# Side-chain swaps in a minibinder against a PadR family regulator

The target is a PadR family transcriptional regulator from Bacillota.

Target sequence: MNPQFKKGVLELCVLVLVKQKDQYGYELAQNLTNQIAIAEGSLYPLLRRMTKDQYLRTYTAKSSEGPPRKYYQLSDLGEKYMEELISEWNVFQGSVNNLIKEATEG

Starting binder sequence: SDSDQMADDLLSGVAGATEAELEKVRRRLTRVIRLILSDERLVRAFERALDSAKSIREKKRVFRKFIRRFRELARAQQ

Co-folded model of the target and the binder:
Amino acid sequence: MNPQFKKGVLELCVLVLVKQKDQYGYELAQNLTNQIAIAEGSLYPLLRRMTKDQYLRTYTAKSSEGPPRKYYQLSDLGEKYMEELISEWNVFQGSVNNLIKEATEG
Amino acid sequence: SDSDQMADDLLSGVAGATEAELEKVRRRLTRVIRLILSDERLVRAFERALDSAKSIREKKRVFRKFIRRFRELARAQQ
């Protein structure tokens, strides 16, 4: 898979998940692996980069047990970026699905 | 660092975990040890210690020990 395409798809998944609620890294990793196979080593560098690019904001919350949790929150810029990625995904998905249909349904 | 964040998140995953949730943490810890450290000896030591643990409390102690060891070794690589 093209690295830039894979990066964009993972970014979209992260943005969609944090739009539903603020999440910390364990929750994000769990929710992503429930839906798609990803390498956990890919997620954390991606989260750091998305925060640097201001698509995500972070805050730390105290935990009843274990270390403080670093939560990721969708920013206004991140929401606009998510909308762009959704639009691009829909176009791409439609094109791929049409090609698959032509090859398998005739 | 990304490894420190991974370790903190894994420790949070152990907190309050059921047996089924600990199995998910086991798979994730094993995966990050292999990915980041390439350390099959540490994976085997973790599995042996986990097999010796008789209660969920003892298992959680093993998880915390090995997550902290992962963090130490990952820091040493930098």

All structures and binding outcomes here are computed predictions, with no laboratory measurement behind them.

## The binder's first helix and the adjoining loop

What does A to L at position 15, in the loop after the binder's first helix, do to the starting design?

The swap is predicted to weaken binding. Leucine replaces a methyl group with a larger, branched hydrocarbon, but neither version can be placed reliably on the target, so there are no contacts to explain the loss. The starting design remains the current lead.

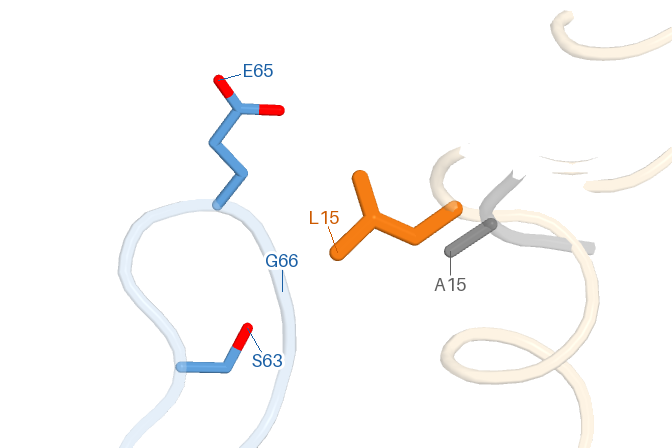
A to L at position 15 near target S63, E65 and G66, with the old side chain in gray, the new one in orange and target residues in blue. Throughout, dashed lines are the polar contacts of just the one model drawn; some don't hold up in repeat predictions, and the text doesn't count them.

How does D to E at position 8, in the first helix, compare?

Predicted binding stays about the same. The side chain keeps its negative charge and grows by a methylene group, and the binder still has no well-defined position on the target. The current lead keeps D8.

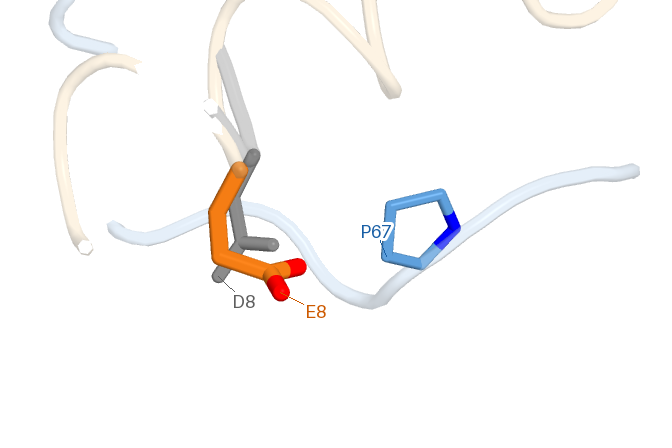
D to E at position 8, shown with target P67.

What follows from S to W at position 12, further along that helix?

This mutant is predicted to bind more weakly. A small polar side chain gives way to a bulky indole, which offers more surface but needs more room. With the placement uncertain both before and after, the cause cannot be traced, and S12 stays.

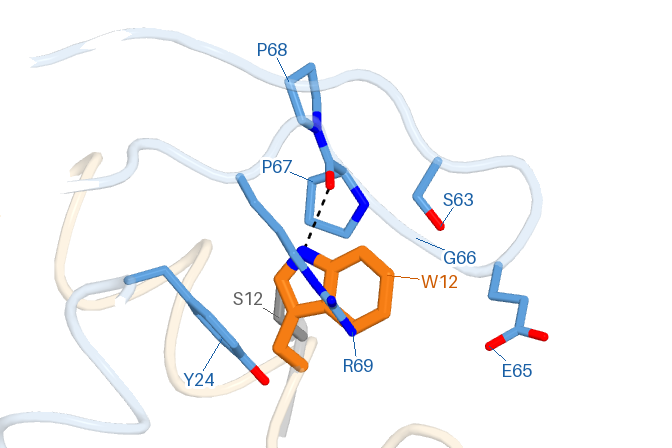
S to W at position 12, with target Y24, S63 and the stretch from E65 to R69.

## The second helix opposite target Y26

What is the effect of R to F at position 28, in the binder's second helix?

The swap is predicted to strengthen binding greatly. With arginine, the complex has no dependable arrangement. With phenylalanine it takes on a defined one, in which the ring lies against target Y26, A29, E40 and Y44. The aromatic rings and alanine methyl of this patch probably suit a flat, nonpolar group better than a flexible, charged one that is costly to bury. The F28 mutant becomes the current lead.

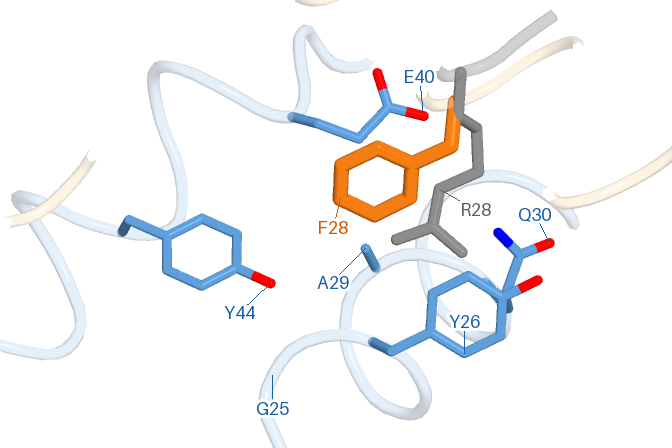
R to F at position 28, among target Y26, A29, E40 and Y44.

## The first helix along target Y44

With F28 in place, how does Y fare in the first helix, in the swap of D to Y at position 2?

Weaker binding is predicted. Binder D2 rests against target Y44 and P45 and forms a salt bridge with target R48. Tyrosine touches the same residues but has no charge to pair with the arginine, which suggests that its packing does not repay the lost bridge. D2 is retained.

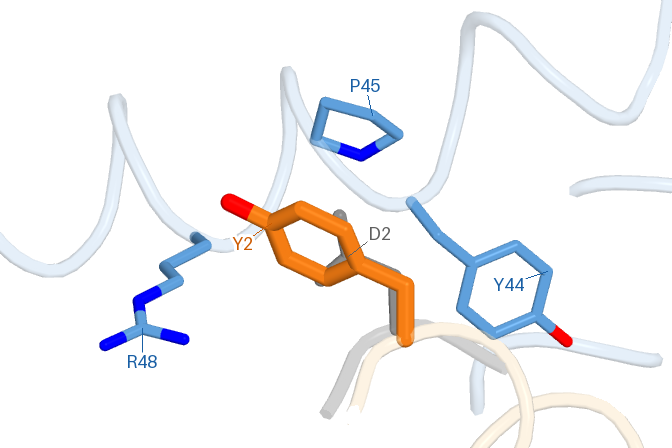
D to Y at position 2, beside target Y44, P45 and R48.

What about D to N at position 9, in the same helix?

This swap is predicted to weaken binding sharply. Binder D9 nestles against target Y24, G25, Y26 and Y44, hydrogen bonding to the Y26 backbone and to Y44. With asparagine, the binder can no longer be positioned with confidence. The side chains are almost the same size, so the likely cause is chemical: an amide lacks the charge and trades an accepting oxygen for a donor, a poorer match for a backbone NH. D9 stays.

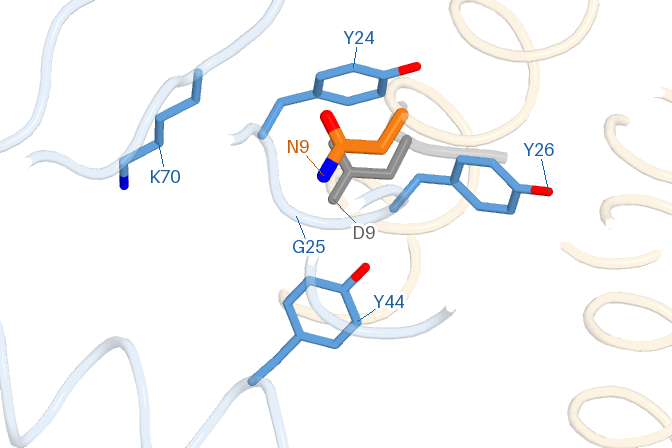
D to N at position 9, with target Y24, G25, Y26, Y44 and K70.

Back at the start of the helix, what does D to L at position 2 do?

Leucine is predicted to weaken binding. It lies against target Y44, P45 and R48, but the aspartate's salt bridge to R48 is gone. An aliphatic and an aromatic replacement both fall short here, pointing to the missing charge as their shared problem. The current lead is unchanged.

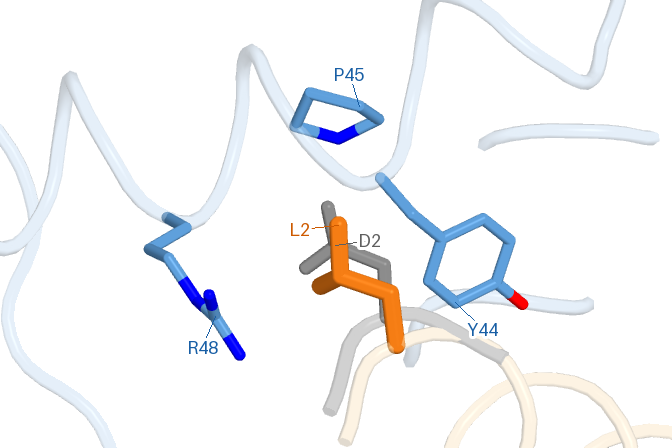
D to L at position 2, next to target Y44, P45 and R48.

How does the binder respond to M to Y at position 6, a helical turn further on?

A large drop in binding is predicted. Binder M6 leans on target Y44, and tyrosine keeps that contact while adding a hydrogen bond to the backbone of target G41. Its neighbours shift, though: binder D2 loses touch with Y44, and binder Q5 leaves target K70 and gains a hydrogen bond to target Y72. The rigid ring may disturb how the helix sits, although these contacts hardly account for so large a loss. M6 is kept.

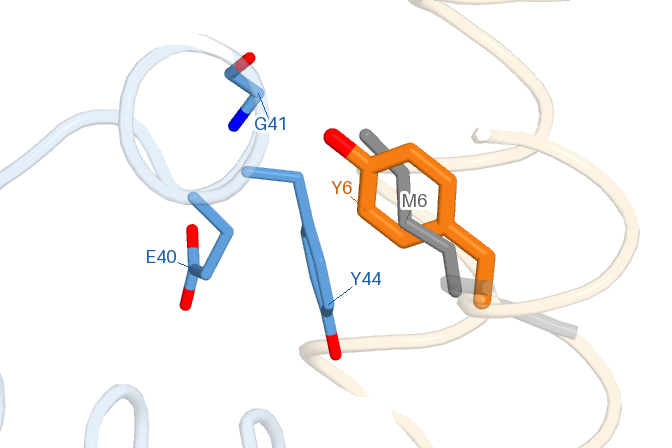
M to Y at position 6, with target E40, G41 and Y44.

## Across both binder helices

What comes of K to Y at position 24, in the second helix?

Predicted binding is essentially unchanged. Binder K24 only grazes target Y26 and Q30. The tyrosine packs against both and against target T33, and it hydrogen bonds to target E40 and the backbone of A29 and Q30. Meanwhile, binder R31 loses its packing against E40. The new bonds may merely replace bonds to water, a reminder that a busier interface need not be a better one. The swap is not carried forward.

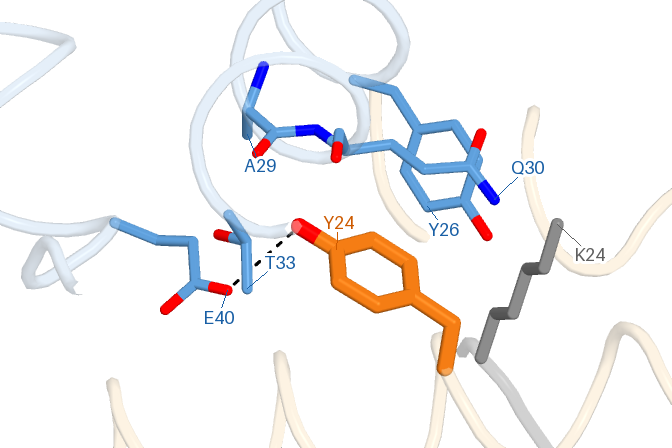
K to Y at binder position 24, with target Y26, A29, Q30, T33 and E40.

What happens with D to K at position 2, in the first helix?

The swap is predicted to weaken binding severely. Where aspartate sits by target Y44 and P45 and pairs with R48, lysine leaves the binder without a trustworthy placement. Repulsion from R48 is a reasonable inference, and it fits the order at this position: negative does best, neutral worse and positive much worse. D2 remains.

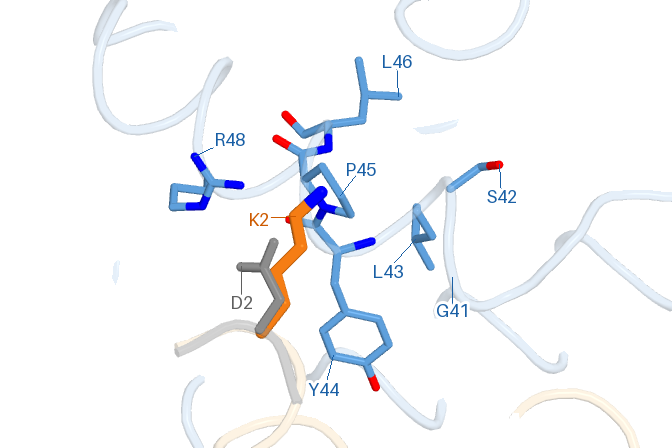
D to K at position 2, with the mutant laid onto the current lead's pose near target Y44, P45 and R48.

How does F to V at position 28, in the second helix, turn out?

Binding is predicted to be much weaker. The phenylalanine spans target Y26, A29, E40 and Y44, whereas valine reaches only Y26. Taken with the arginine result, this suggests that neither nonpolar character nor length is enough alone, and that the patch calls for a broad hydrophobic side chain. The current lead holds on to F28.

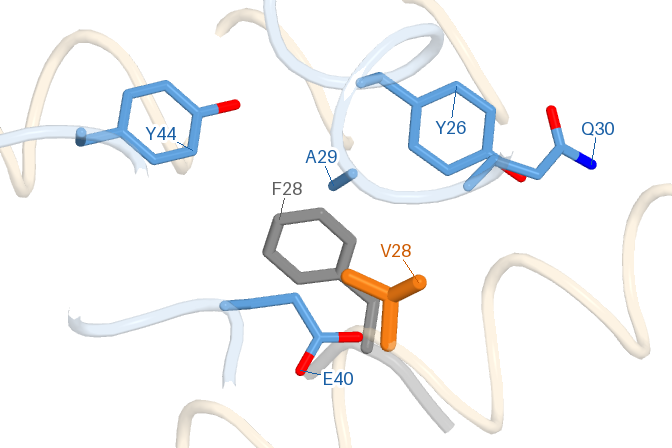
F to V at position 28, with target Y26, A29, Q30, E40 and Y44.

And L to V at position 11, in the first helix?

The swap leaves predicted binding about where it was. Leucine and valine both contact target P67, although binder S12 loses a hydrogen bond to the P67 backbone in the mutant. Apparently the shorter side chain is adequate here and that bond contributes little. L11 stays in place.

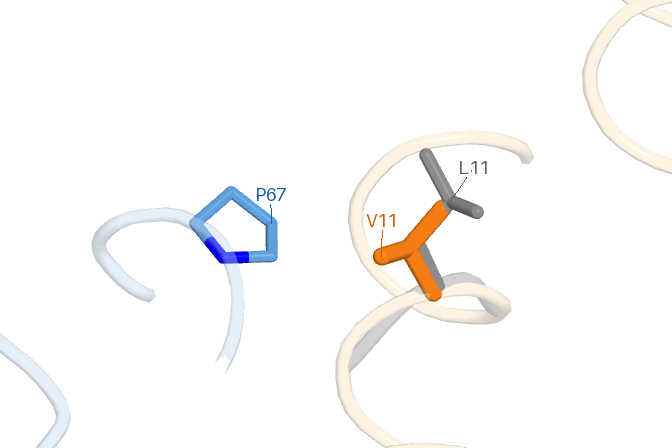
L to V at position 11, beside target P67.

What does R to E at position 31, a charge reversal in the second helix, bring?

Little change in binding is predicted. Binder R31 lies against target E40 and forms a salt bridge with it, while glutamate puts a like charge nearby. The contacts do not explain why this is tolerated, though surrounding water could screen the charges. Compared with position 2, it shows how unequal salt bridges can be in importance. R31 is retained.

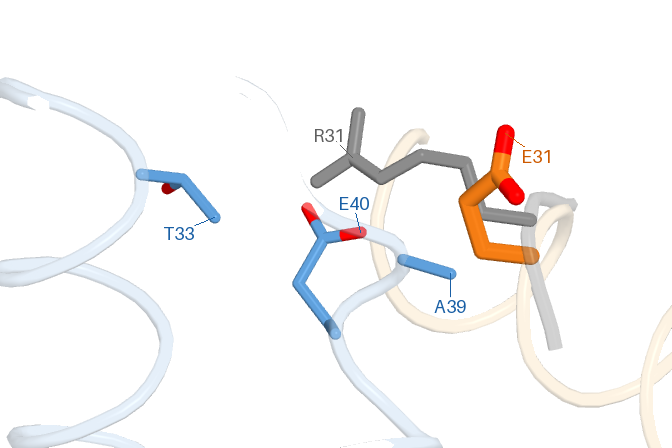
R to E at position 31, with target T33, A39 and E40.

What is the result of M to K at position 6, in the first helix?

Lysine is predicted to weaken binding greatly. Methionine packs against target Y44, but the mutant has no reliable bound arrangement to inspect. Both side chains are long and flexible, so the cost probably comes from putting a charge in a sheltered spot. Since tyrosine also does badly, the position seems to need something both slender and nonpolar. M6 stays.

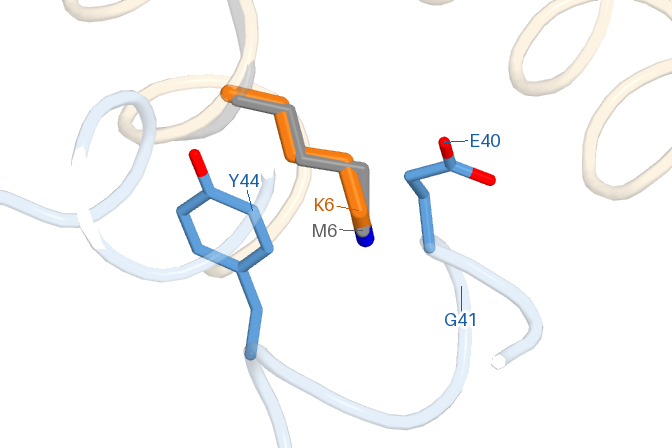
M to K at position 6, near target E40, G41 and Y44.

How does K to Q at position 24, in the second helix, compare with the current lead?

The two are predicted to bind about equally well. Glutamine, like lysine, only brushes target Y26 and Q30. Charged, neutral polar and aromatic residues all fare alike here, so the position appears to matter little. K24 is kept.

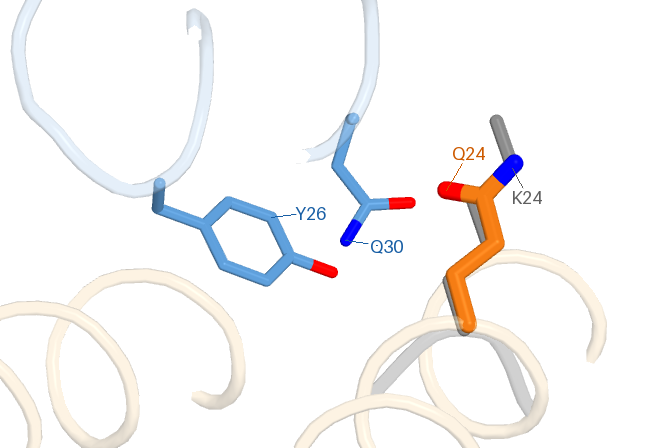
K to Q at binder position 24, with target Y26 and Q30.

## The helices against the target's backbone

What does L to E at position 35, further along the second helix, do?

The swap is predicted to strengthen binding. Leucine simply rests on target G41. Glutamate lies against target A39 and hydrogen bonds to the backbone of E40 and G41, at the start of a target helix. Backbone NH groups at such a helix end lack their usual partners and suit a carboxylate, which plausibly outweighs the nearby negative charge of the E40 side chain. The mutant, carrying F28 and E35, becomes the current lead.

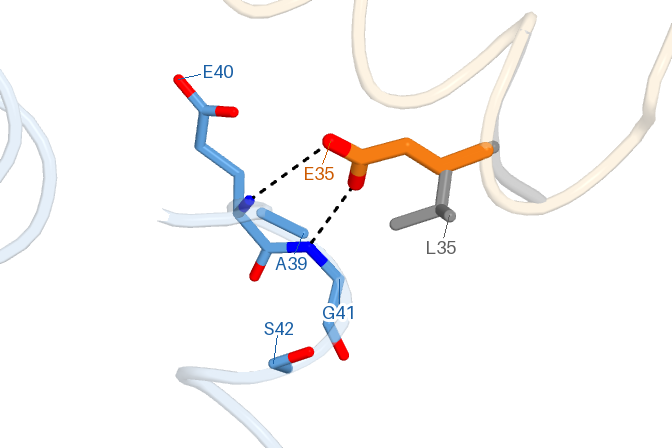
L to E at position 35, with target A39, E40, G41 and S42.

What follows from G to A at position 13, near the end of the first helix?

Stronger binding is predicted. Glycine scarcely reaches target Y24 and Y26, whereas the alanine methyl packs against Y26, and binder L10 now meets that residue too. In exchange, binder D9 loses its packing against target G25 and Y26, and binder F28 loses target Y44. The gain may come from better cover for Y26, from alanine's greater preference for a helix, or from both. A13 joins F28 and E35 in the current lead.

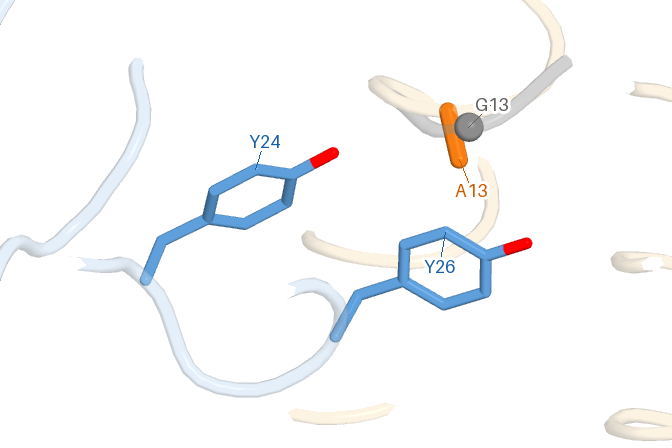
G to A at position 13, beside target Y24 and Y26.

How does D to E at position 9, in the first helix, fare?

This swap is predicted to weaken binding. Both acids touch target Y24 and Y44 and hydrogen bond to Y44 and the backbone of G25 and Y26. Elsewhere, binder Q5 and S12 gain hydrogen bonds to target Y72 and S63 respectively, binder F28 regains target Y44, and binder V25 loses target Y26. These contacts give no clear reason for the decline, though fitting a longer side chain into the same site may introduce strain. D9 is kept.

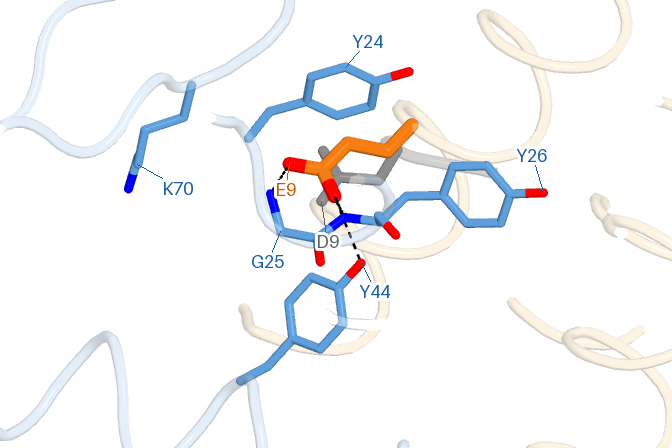
D to E at position 9, with target Y24, G25, Y26, Y44 and K70.

## The whole interface

The best design overall combines R to F at position 28, L to E at position 35 and G to A at position 13. It is predicted to bind far more strongly than the start, and its interface is modelled with confidence.

Final binder sequence: SDSDQMADDLLSAVAGATEAELEKVRRFLTRVIREILSDERLVRAFERALDSAKSIREKKRVFRKFIRRFRELARAQQ

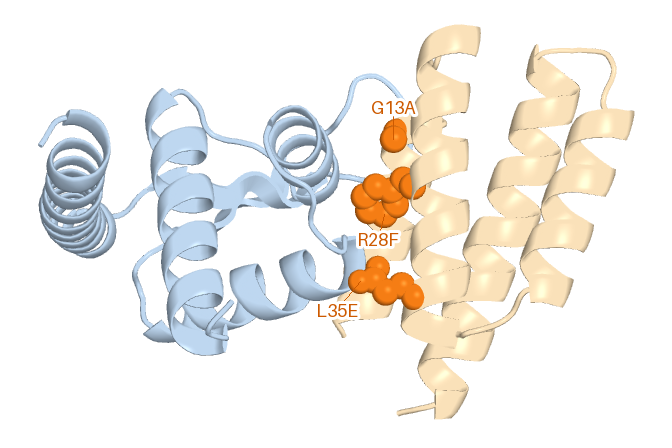
The final complex, with the target in pale blue, the binder in pale orange and the side chains that differ from the start as orange spheres.

The predictions favor a binder that covers target Y26 and Y44 with well-fitted nonpolar side chains. Binder position 28 does best with a broad ring such as phenylalanine, position 6 with a slim, flexible methionine, and position 13 with alanine rather than glycine.

Around that core, they favor precisely placed acids. Binder D2 pairs with target R48, while binder D9 and E35 meet the backbone at the starts of target helices, at G25 and Y26 and at E40 and G41 respectively. Position 9 appears to need both the charge and the short reach of aspartate.

The swaps to avoid are those that remove or reverse the charge at position 2, alter D9 even conservatively, put a charge or a bulky ring at position 6, or leave position 28 small or charged. Larger residues at positions 12 and 15 are also disfavored, though they are tested only on the uncertainly placed starting design. Positions 8, 11, 24 and 31 tolerate the swaps tried, and extra contacts alone are no assurance of stronger predicted binding.